An arginine on one of the target's strands draws both helices of the starting binder to it: a glutamate pairs with its charge, while nonpolar side chains rest against it. The target is a Fic family protein from Propionibacterium sp., possibly a single domain of it, and the design is a 68-residue minibinder.

Target sequence: MFATAVLTATEQAGHLATDLADLRAGWDERLNRARSASGKVRGVRADSATALIVRDLPATPVLTSATVQRSHGVSHVAADRALAELVAAEILLVHERRGVRYYQAPEVLDLVTVTERRLVPRT

Starting binder: SEEEIQRNGMLQLKMLLRQIRALKKAIKRGEPNLKKKKKKYKNMQKDLKESLNIFGVEYEELEEEMKQ

Folding the sequences together gives this model.
């Protein structure tokens, strides 16, 4: 009997999707504000590395420049520029560990952590 | 904190492995866009290897964590 598990998983997936959509709207606002403050007239292009990274953040909240380059087929320079833009917009935090620079989306990680704990009623 | 960093690293590793496994199944079933899926599968395996290195996690440790 999996009907209850399916309904529970579907309900939790719906809540997570709504919460992630809210994060995305907030990120778009922060990106637009940051770009305006730096004198850029246009918003983020939908096909830009920045937009592609943001689209994938819910599935890939920890990434490197190499991850971006592989996932989206962009140059090292384009990947680094987009990542720096997202750090400036306070969407990503930059860290270094074992000689590797990586970036994390703490809001996604926090949201996924809270959702996961609700689904698994354990200690 | 170091605990928070490690927790977030393990979470990412689990998400990656779930996605890799789902993609492998989709490829085996012959779902559309096979060439694109195989390239993504190869890229995601590289991403997993990098993440394991960053967070100092062995693949076997990750598999054990997935059972929980």
């Amino acid at each position: 009997m999996f009907a209850t598990a399916v309904l529970t998983a579907t309900e939790q997936a719906g809540h997570l999707a709504t919460d992630l959509a809210d994060l995305r709207a907030g990120w778009d606002e922060r990106l637009n504000r940051a770009r305006s403050a730096s004198g850029k007239v246009r918003g983020v292009r939908a096909d830009s590395a920045t937009a592609l990274i943001v689209r994938d953040l819910p599935a890939t909240p920890v990434l490197t420049s190499a991850t971006v380059q592989r996932s989206h087929g962009v140059s090292h320079v384009a990947a680094d520029r987009a990542l720096a833009e997202l750090v400036a917009a306070e969407i990503l935090l930059v860290h270094e560990r074992r000689g590797v620079r990586y970036y994390q989306a703490p809001e996604v990680l926090d949201l996924v952590t809270v959702t996961e704990r609700r689904l698994v009623p354990r200690t | 904190s170091e605990e928070e960093i490690q927790r977030n690293g393990m979470l990412q590793l689990k998400m990656l492995l779930r996605q890799i496994r789902a993609l492998k199944k989709a490829i085996k079933r012959g779902e559309p866009n096979l060439k694109k899926k195989k390239k993504k599968y190869k890229n995601m395996q590289k991403d997993l290897k990098e993440s394991l290195n960053i967070f100092g996690v062995e693949y076997e440790e990750l598999e054990e964590e997935m059972k929980q």

That arginine is Arg97. The site also includes the target's Val100 and Tyr102 on strands, a loop running through Val62 and Thr64, and helical residues such as Ala59, Arg70 and Leu109. Every structure and binding outcome here comes from computation, not measurement. Each candidate is built on the current lead and compared with it, and substitutions always refer to the binder.

## Candidate 1: L11H

Leu11, in the binder's first helix, rests against the target's Val112. With histidine there, the design is predicted to bind more weakly. His11 still reaches Val112, but a polar ring is probably a poorer partner for valine than leucine is.

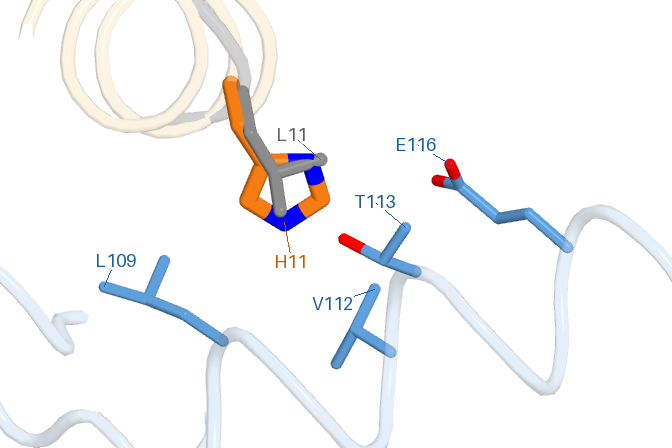
L11H near the target's Leu109, Val112, Thr113 and Glu116, with the old side chain in gray, the new one in orange and target residues in blue. The close-ups each come from a single predicted structure, whose polar contacts are dashed; a bond that most other predictions lack is treated as absent in the text.

## Candidate 2: E2S and G56R

The binder's Glu2 forms a salt bridge with the target's Arg97, and its loop residue Gly56 grazes Arg98. Predicted affinity falls sharply, and the model cannot place the binder reliably. Losing the salt bridge could be responsible, as could adding a positive charge near the target's arginines; the paired change leaves this open.

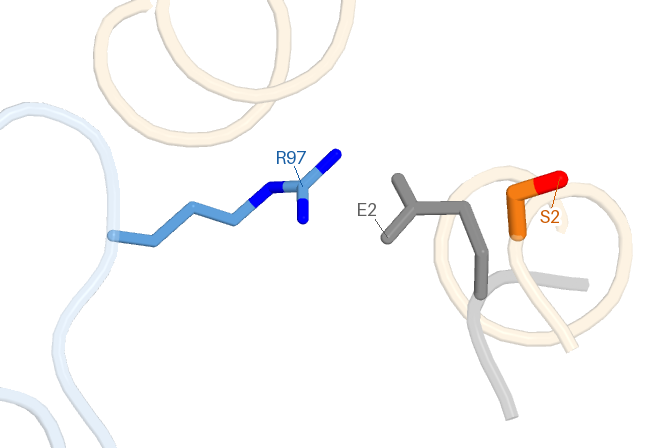
E2S beside the target's Arg97, with the variant laid onto the earlier design's pose.

## Candidate 3: K28E and Q45K

Neither Lys28 in the first helix nor Gln45 in the second has a lasting contact with the target. The prediction is essentially unchanged. The new residues also stay clear of the interface, which may be why the altered charges matter so little. The starting design remains the lead.

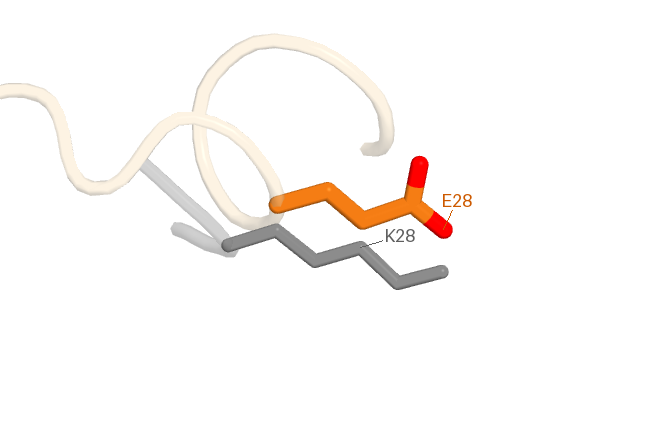
K28E, with no target residue close enough to be drawn.

## Candidate 4: Q19Y

Gln19, in the first helix, hydrogen-bonds to the backbone of the target's Ala59. The tyrosine version comes out behind in the prediction. Its ring lies against Ala59 without making that bond, suggesting that the added packing does not repay the loss.

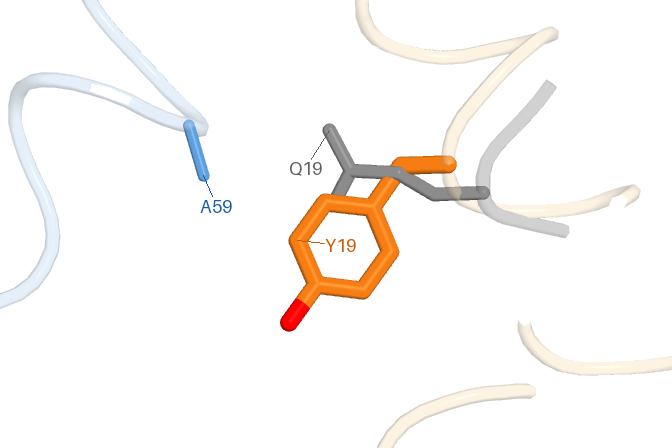
Q19Y next to the target's Ala59.

## Candidate 5: F55I

Phe55, on the second helix, sits against the target's Val62, Arg97 and Tyr102. The predicted effect of isoleucine is strongly negative, and no dependable binding arrangement emerges. Isoleucine is also hydrophobic, but its shorter, branched shape probably cannot cover the surface that a flat ring does.

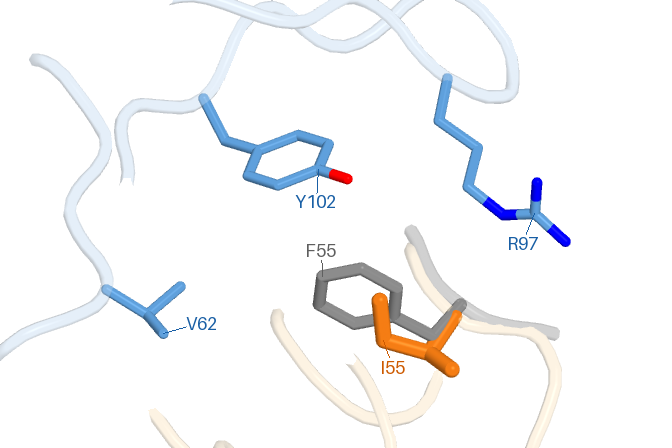
F55I among the target's Val62, Arg97 and Tyr102.

## Candidate 6: E50L

Glu50, in the second helix, hydrogen-bonds to the target's Thr64 and forms a salt bridge with Arg70. The leucine variant underperforms badly in silico. Leu50 packs against Thr64 and Val100 but can make neither polar interaction. A carboxylate seems to suit this spot because it serves both a hydroxyl and a positive charge.

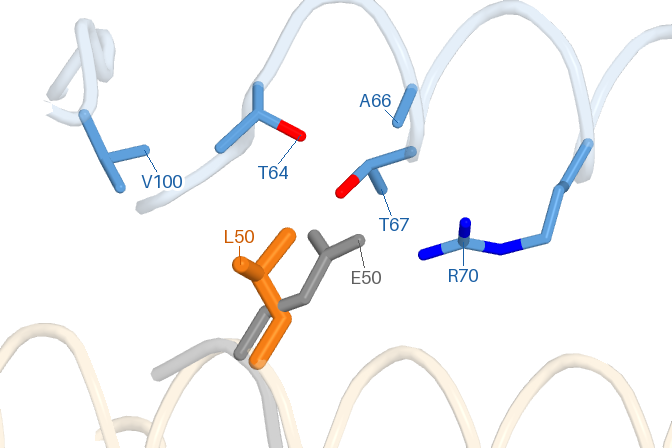
E50L with the target's Thr64, Ala66, Thr67, Arg70 and Val100.

## Candidate 7: Q19K

Lysine now replaces Gln19, the binder's link to the backbone of the target's Ala59. Predicted affinity falls. Lys19 leans on Ala59 and hydrogen-bonds to Thr60 instead. Both tyrosine and lysine give up the backbone bond, so that particular interaction appears to be worth more than their alternatives.

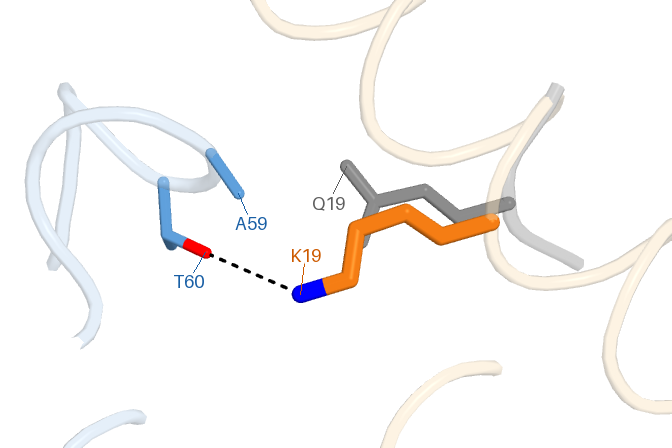
Q19K near the target's Ala59 and Thr60.

## Candidate 8: F55A

Alanine removes the ring that Phe55 sets against the target's Val62, Arg97 and Tyr102. This candidate is predicted to bind far more weakly. Ala55 only brushes Arg98, and a methyl group is presumably too small to fill the vacated space.

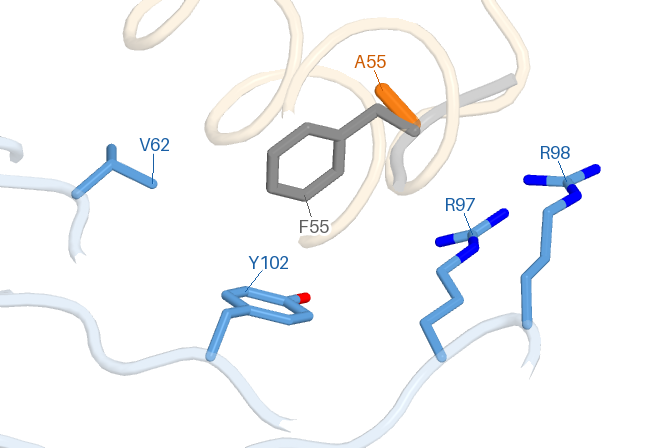
F55A with the target's Val62, Arg97, Arg98 and Tyr102.

## Candidate 9: F55L

Leucine takes the place of Phe55 against the same target residues, Val62, Arg97 and Tyr102. It comes out far behind in the prediction, with the binder's placement uncertain. Taken with isoleucine and alanine, this suggests that hydrophobicity alone is insufficient, and that the ring's size or flatness matters.

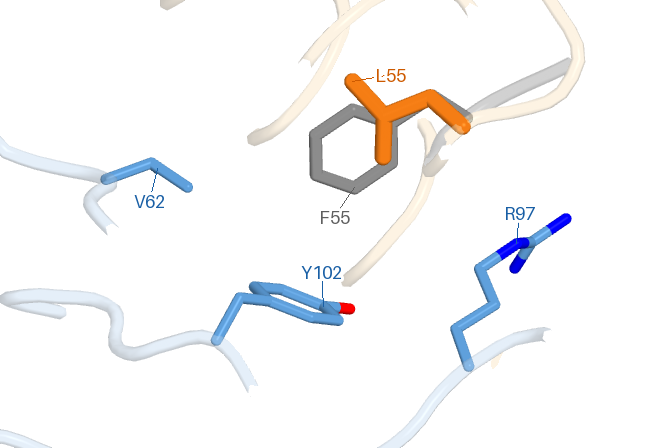
F55L beside the target's Val62, Arg97 and Tyr102.

## Candidate 10: D47L and G56Q

Asp47, on the second helix, makes a salt bridge with the target's Arg70, while Gly56 lies at the edge of Arg98. Together, the substitutions have a large negative predicted effect.

Leu47 meets Thr67, and Gln56 packs against and hydrogen-bonds to Arg98. Elsewhere, the binder's Met15 loses contact with Ala59, and its Asn43 loses a hydrogen bond to the Arg70 backbone. A weakened hold on Arg70 is a plausible cause, though the two substitutions cannot be separated.

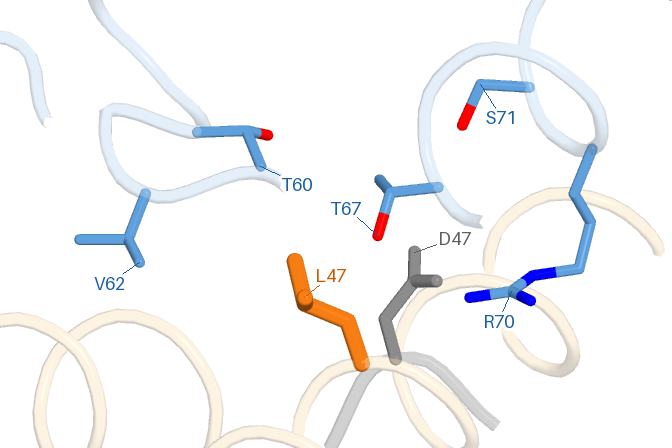
D47L with the target's Thr60, Val62, Thr67, Arg70 and Ser71.

## Candidate 11: N53Q

Asn53, in the second helix, only skims the target's Arg98 and Val100. Glutamine leaves predicted affinity about where it was. It keeps a faint contact with Arg98, and lengthening an amide at the rim seems to add little. The lead stays the same.

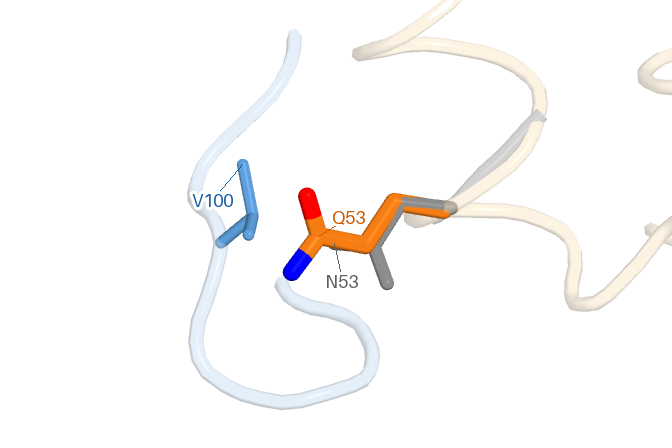
N53Q near the target's Val100.

## Candidate 12: L11I and K49A

Leu11 lies against the target's Val112, while Lys49 in the second helix has no consistent partner on the target. This candidate is predicted to bind more tightly and becomes the current lead.

Ile11 now packs against Leu109, and Ala49 stays out of the interface. Isoleucine may fit this nonpolar patch better, but alanine could also help by favoring the helix or removing a positive charge. Neither can be credited alone.

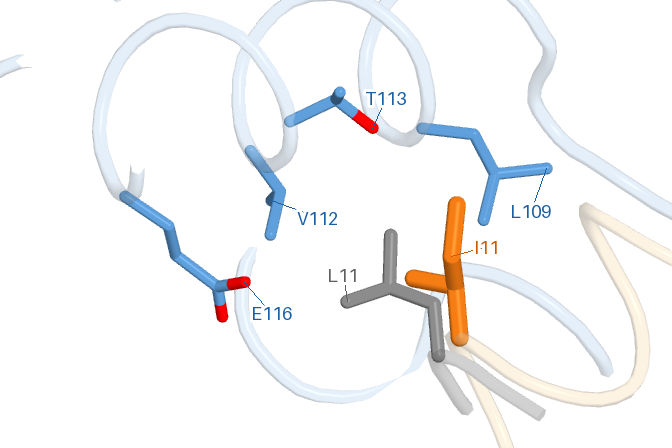
L11I with the target's Leu109, Val112, Thr113 and Glu116.

## Candidate 13: E2M and I54A

Glu2 pairs with the target's Arg97. Ile54, on the second helix, hydrogen-bonds to that arginine through its backbone and packs against Arg97, Val100 and Tyr102. Predicted affinity drops steeply, and the model finds no convincing docked position. Methionine removes a charge and alanine removes much of a packing surface, so either or both could be the cause.

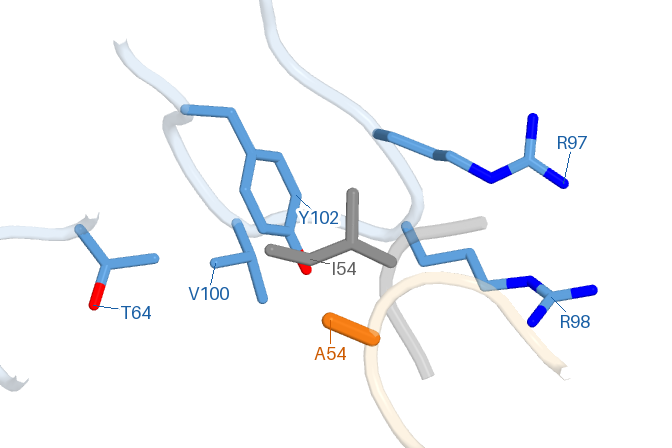
I54A with the target's Thr64, Arg97, Arg98, Val100 and Tyr102.

## Candidate 14: D47Y

This time Asp47, a salt-bridge partner of the target's Arg70, changes alone. The tyrosine variant is predicted to bind much more weakly.

Tyr47 finds plenty to touch, packing against Thr60, Val62 and Thr67 and hydrogen-bonding to the Val62 backbone, while the binder's Gln12 gains contact with Pro61. But the salt bridge is gone, Glu50 lets go of Thr64, and Phe55 parts from Arg97. The bulky ring probably disturbs its neighbors as well as removing a useful charge.

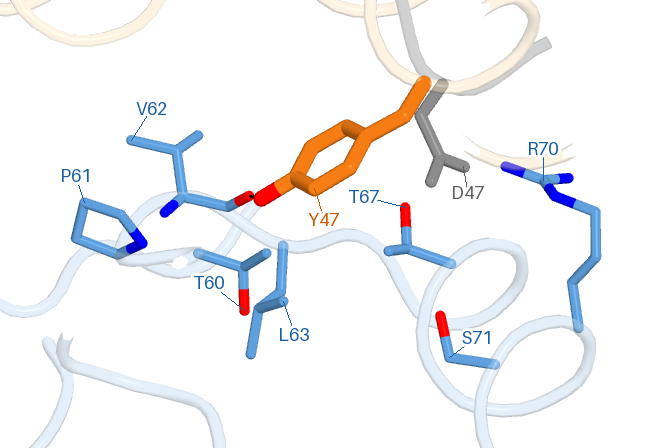
D47Y among the target's Thr60, Pro61, Val62, Leu63, Thr67, Arg70 and Ser71.

## Candidate 15: N8V

Asn8, in the first helix, rests against the target's Leu109. With valine, the design outperforms the current lead in silico and replaces it.

Val8 keeps the Leu109 contact, and a nonpolar side chain likely suits leucine better than an amide does. The binder's Arg7 also gains a hydrogen bond to Thr113, while Phe55 loses its contact with Arg97, so that part of the ring's packing appears dispensable.

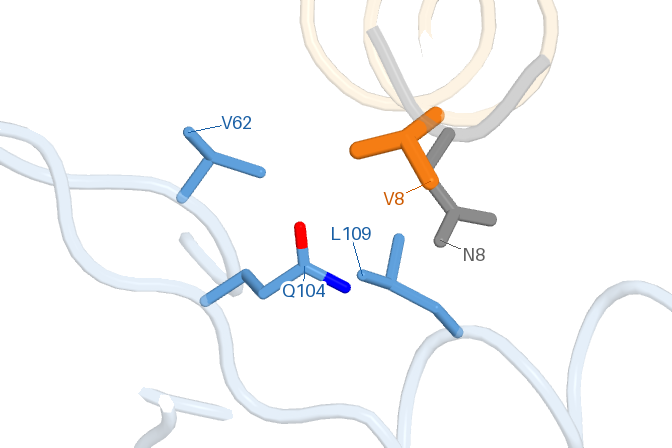
N8V near the target's Val62, Gln104 and Leu109.

## Candidate 16: N53I and F55L

In the current lead, Asn53 lightly contacts the target's Arg98 and Val100, and Phe55 sits against Val62 and Tyr102. The pair comes out far behind in the prediction, without a trustworthy pose. F55L alone did the same to the starting design, making it the likely cause; the effect of N53I is unknown.

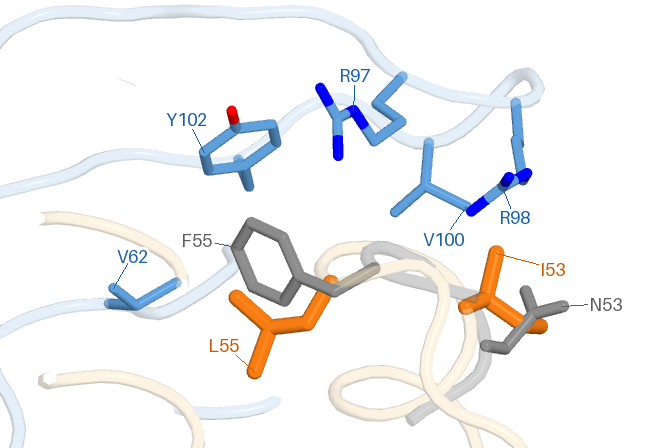
F55L and N53I with the target's Val62, Arg97, Arg98, Val100 and Tyr102.

## Candidate 17: N53Q

The substitution returns on the newer lead, where Asn53 still sits at the fringe of the target's Arg98 and Val100. The predicted effect is negligible, and it is not carried forward. Gln53 grazes the same residues, again suggesting that either amide will do.

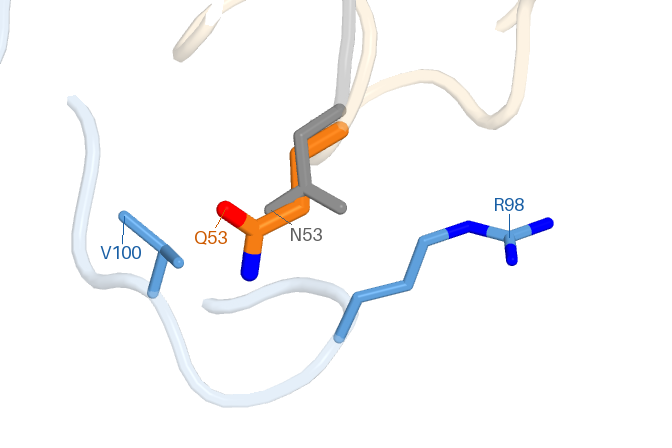
N53Q beside the target's Arg98 and Val100.

## Candidate 18: F55R

Arginine replaces the Phe55 ring that lies against the target's Val62 and Tyr102. The candidate underperforms by a wide margin in silico, and its binding position is unresolved. Like the other replacements, arginine lacks the aromatic ring, and it may also suffer from bringing a positive charge close to Arg97.

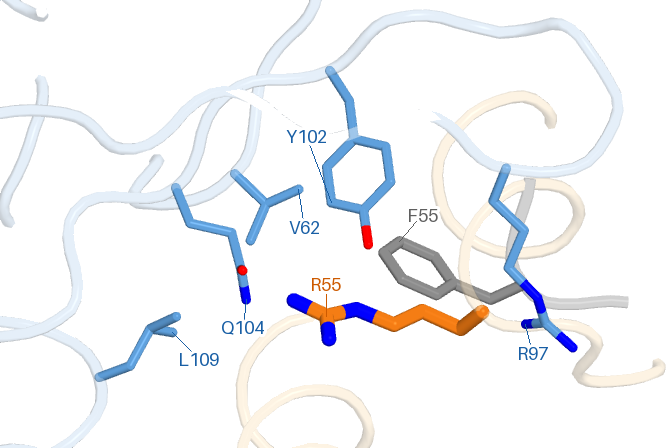
F55R with the target's Val62, Arg97, Tyr102, Gln104 and Leu109.

## Candidate 19: S51L

Ser51, in the second helix, makes no persistent contact with the target. With leucine, predicted affinity rises, and this candidate becomes the lead.

Leu51 only just reaches the target's Val62, and the binder's Gln12 gains packing against Thr60. These small changes do not clearly explain the gain. Leucine may steady the helix or support neighboring interface residues.

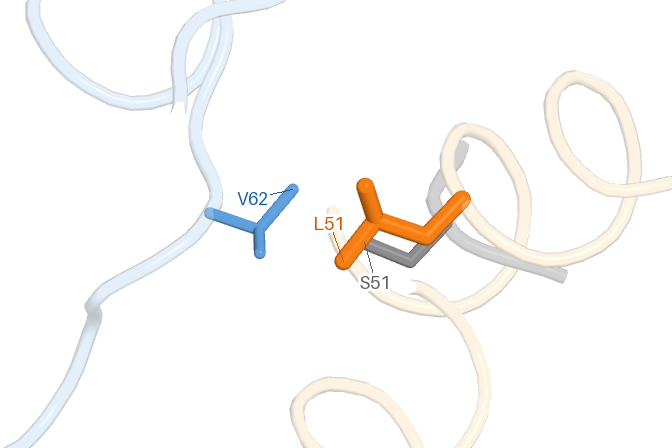
S51L next to the target's Val62.

## What the target asks of a binder

The best design carries N8V, L11I, K49A and S51L. It is predicted to bind far more tightly than the start, with a confidently modelled interface.

Final binder: SEEEIQRVGMIQLKMLLRQIRALKKAIKRGEPNLKKKKKKYKNMQKDLAELLNIFGVEYEELEEEMKQ

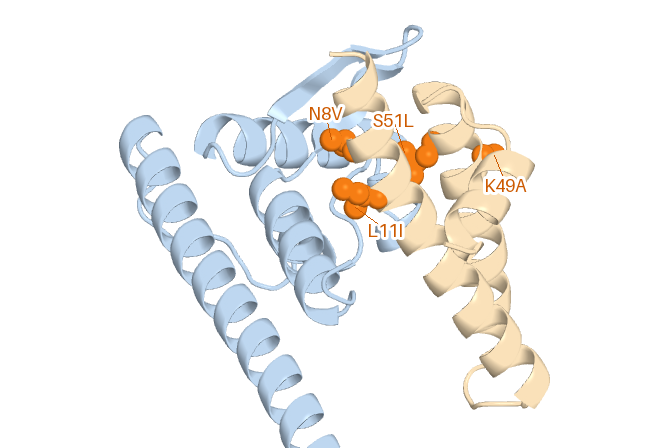
The whole final complex, with the target in pale blue, the binder in pale orange and side chains that differ from the start as orange spheres.

The predictions favor phenylalanine at binder position 55, against the target's Val62 and Tyr102, although no other aromatic residue was tried. They also favor acidic residues at 47 and 50 facing Arg70, with Glu50 bonding to Thr64, and glutamine at 19 for the backbone of Ala59.

Around the target's Arg97, the binder's Glu2 and Ile54 look worth keeping, though each was only changed alongside another residue. The binder's Gln12, Met15 and Asn43 contact Val62, Pro61 and Arg70 respectively, but were never varied.

The predicted gains come with nonpolar side chains: valine at 8 against the target's Leu109, isoleucine at 11 on the same patch (tested only with K49A), and leucine at 51 near Val62. Positions 28, 45 and 53 appear tolerant of the polar swaps tried.

The predictions argue against histidine at 11, against smaller or charged replacements for Phe55, and against trading the salt bridges to Arg70 or the backbone bond to Ala59 for extra packing.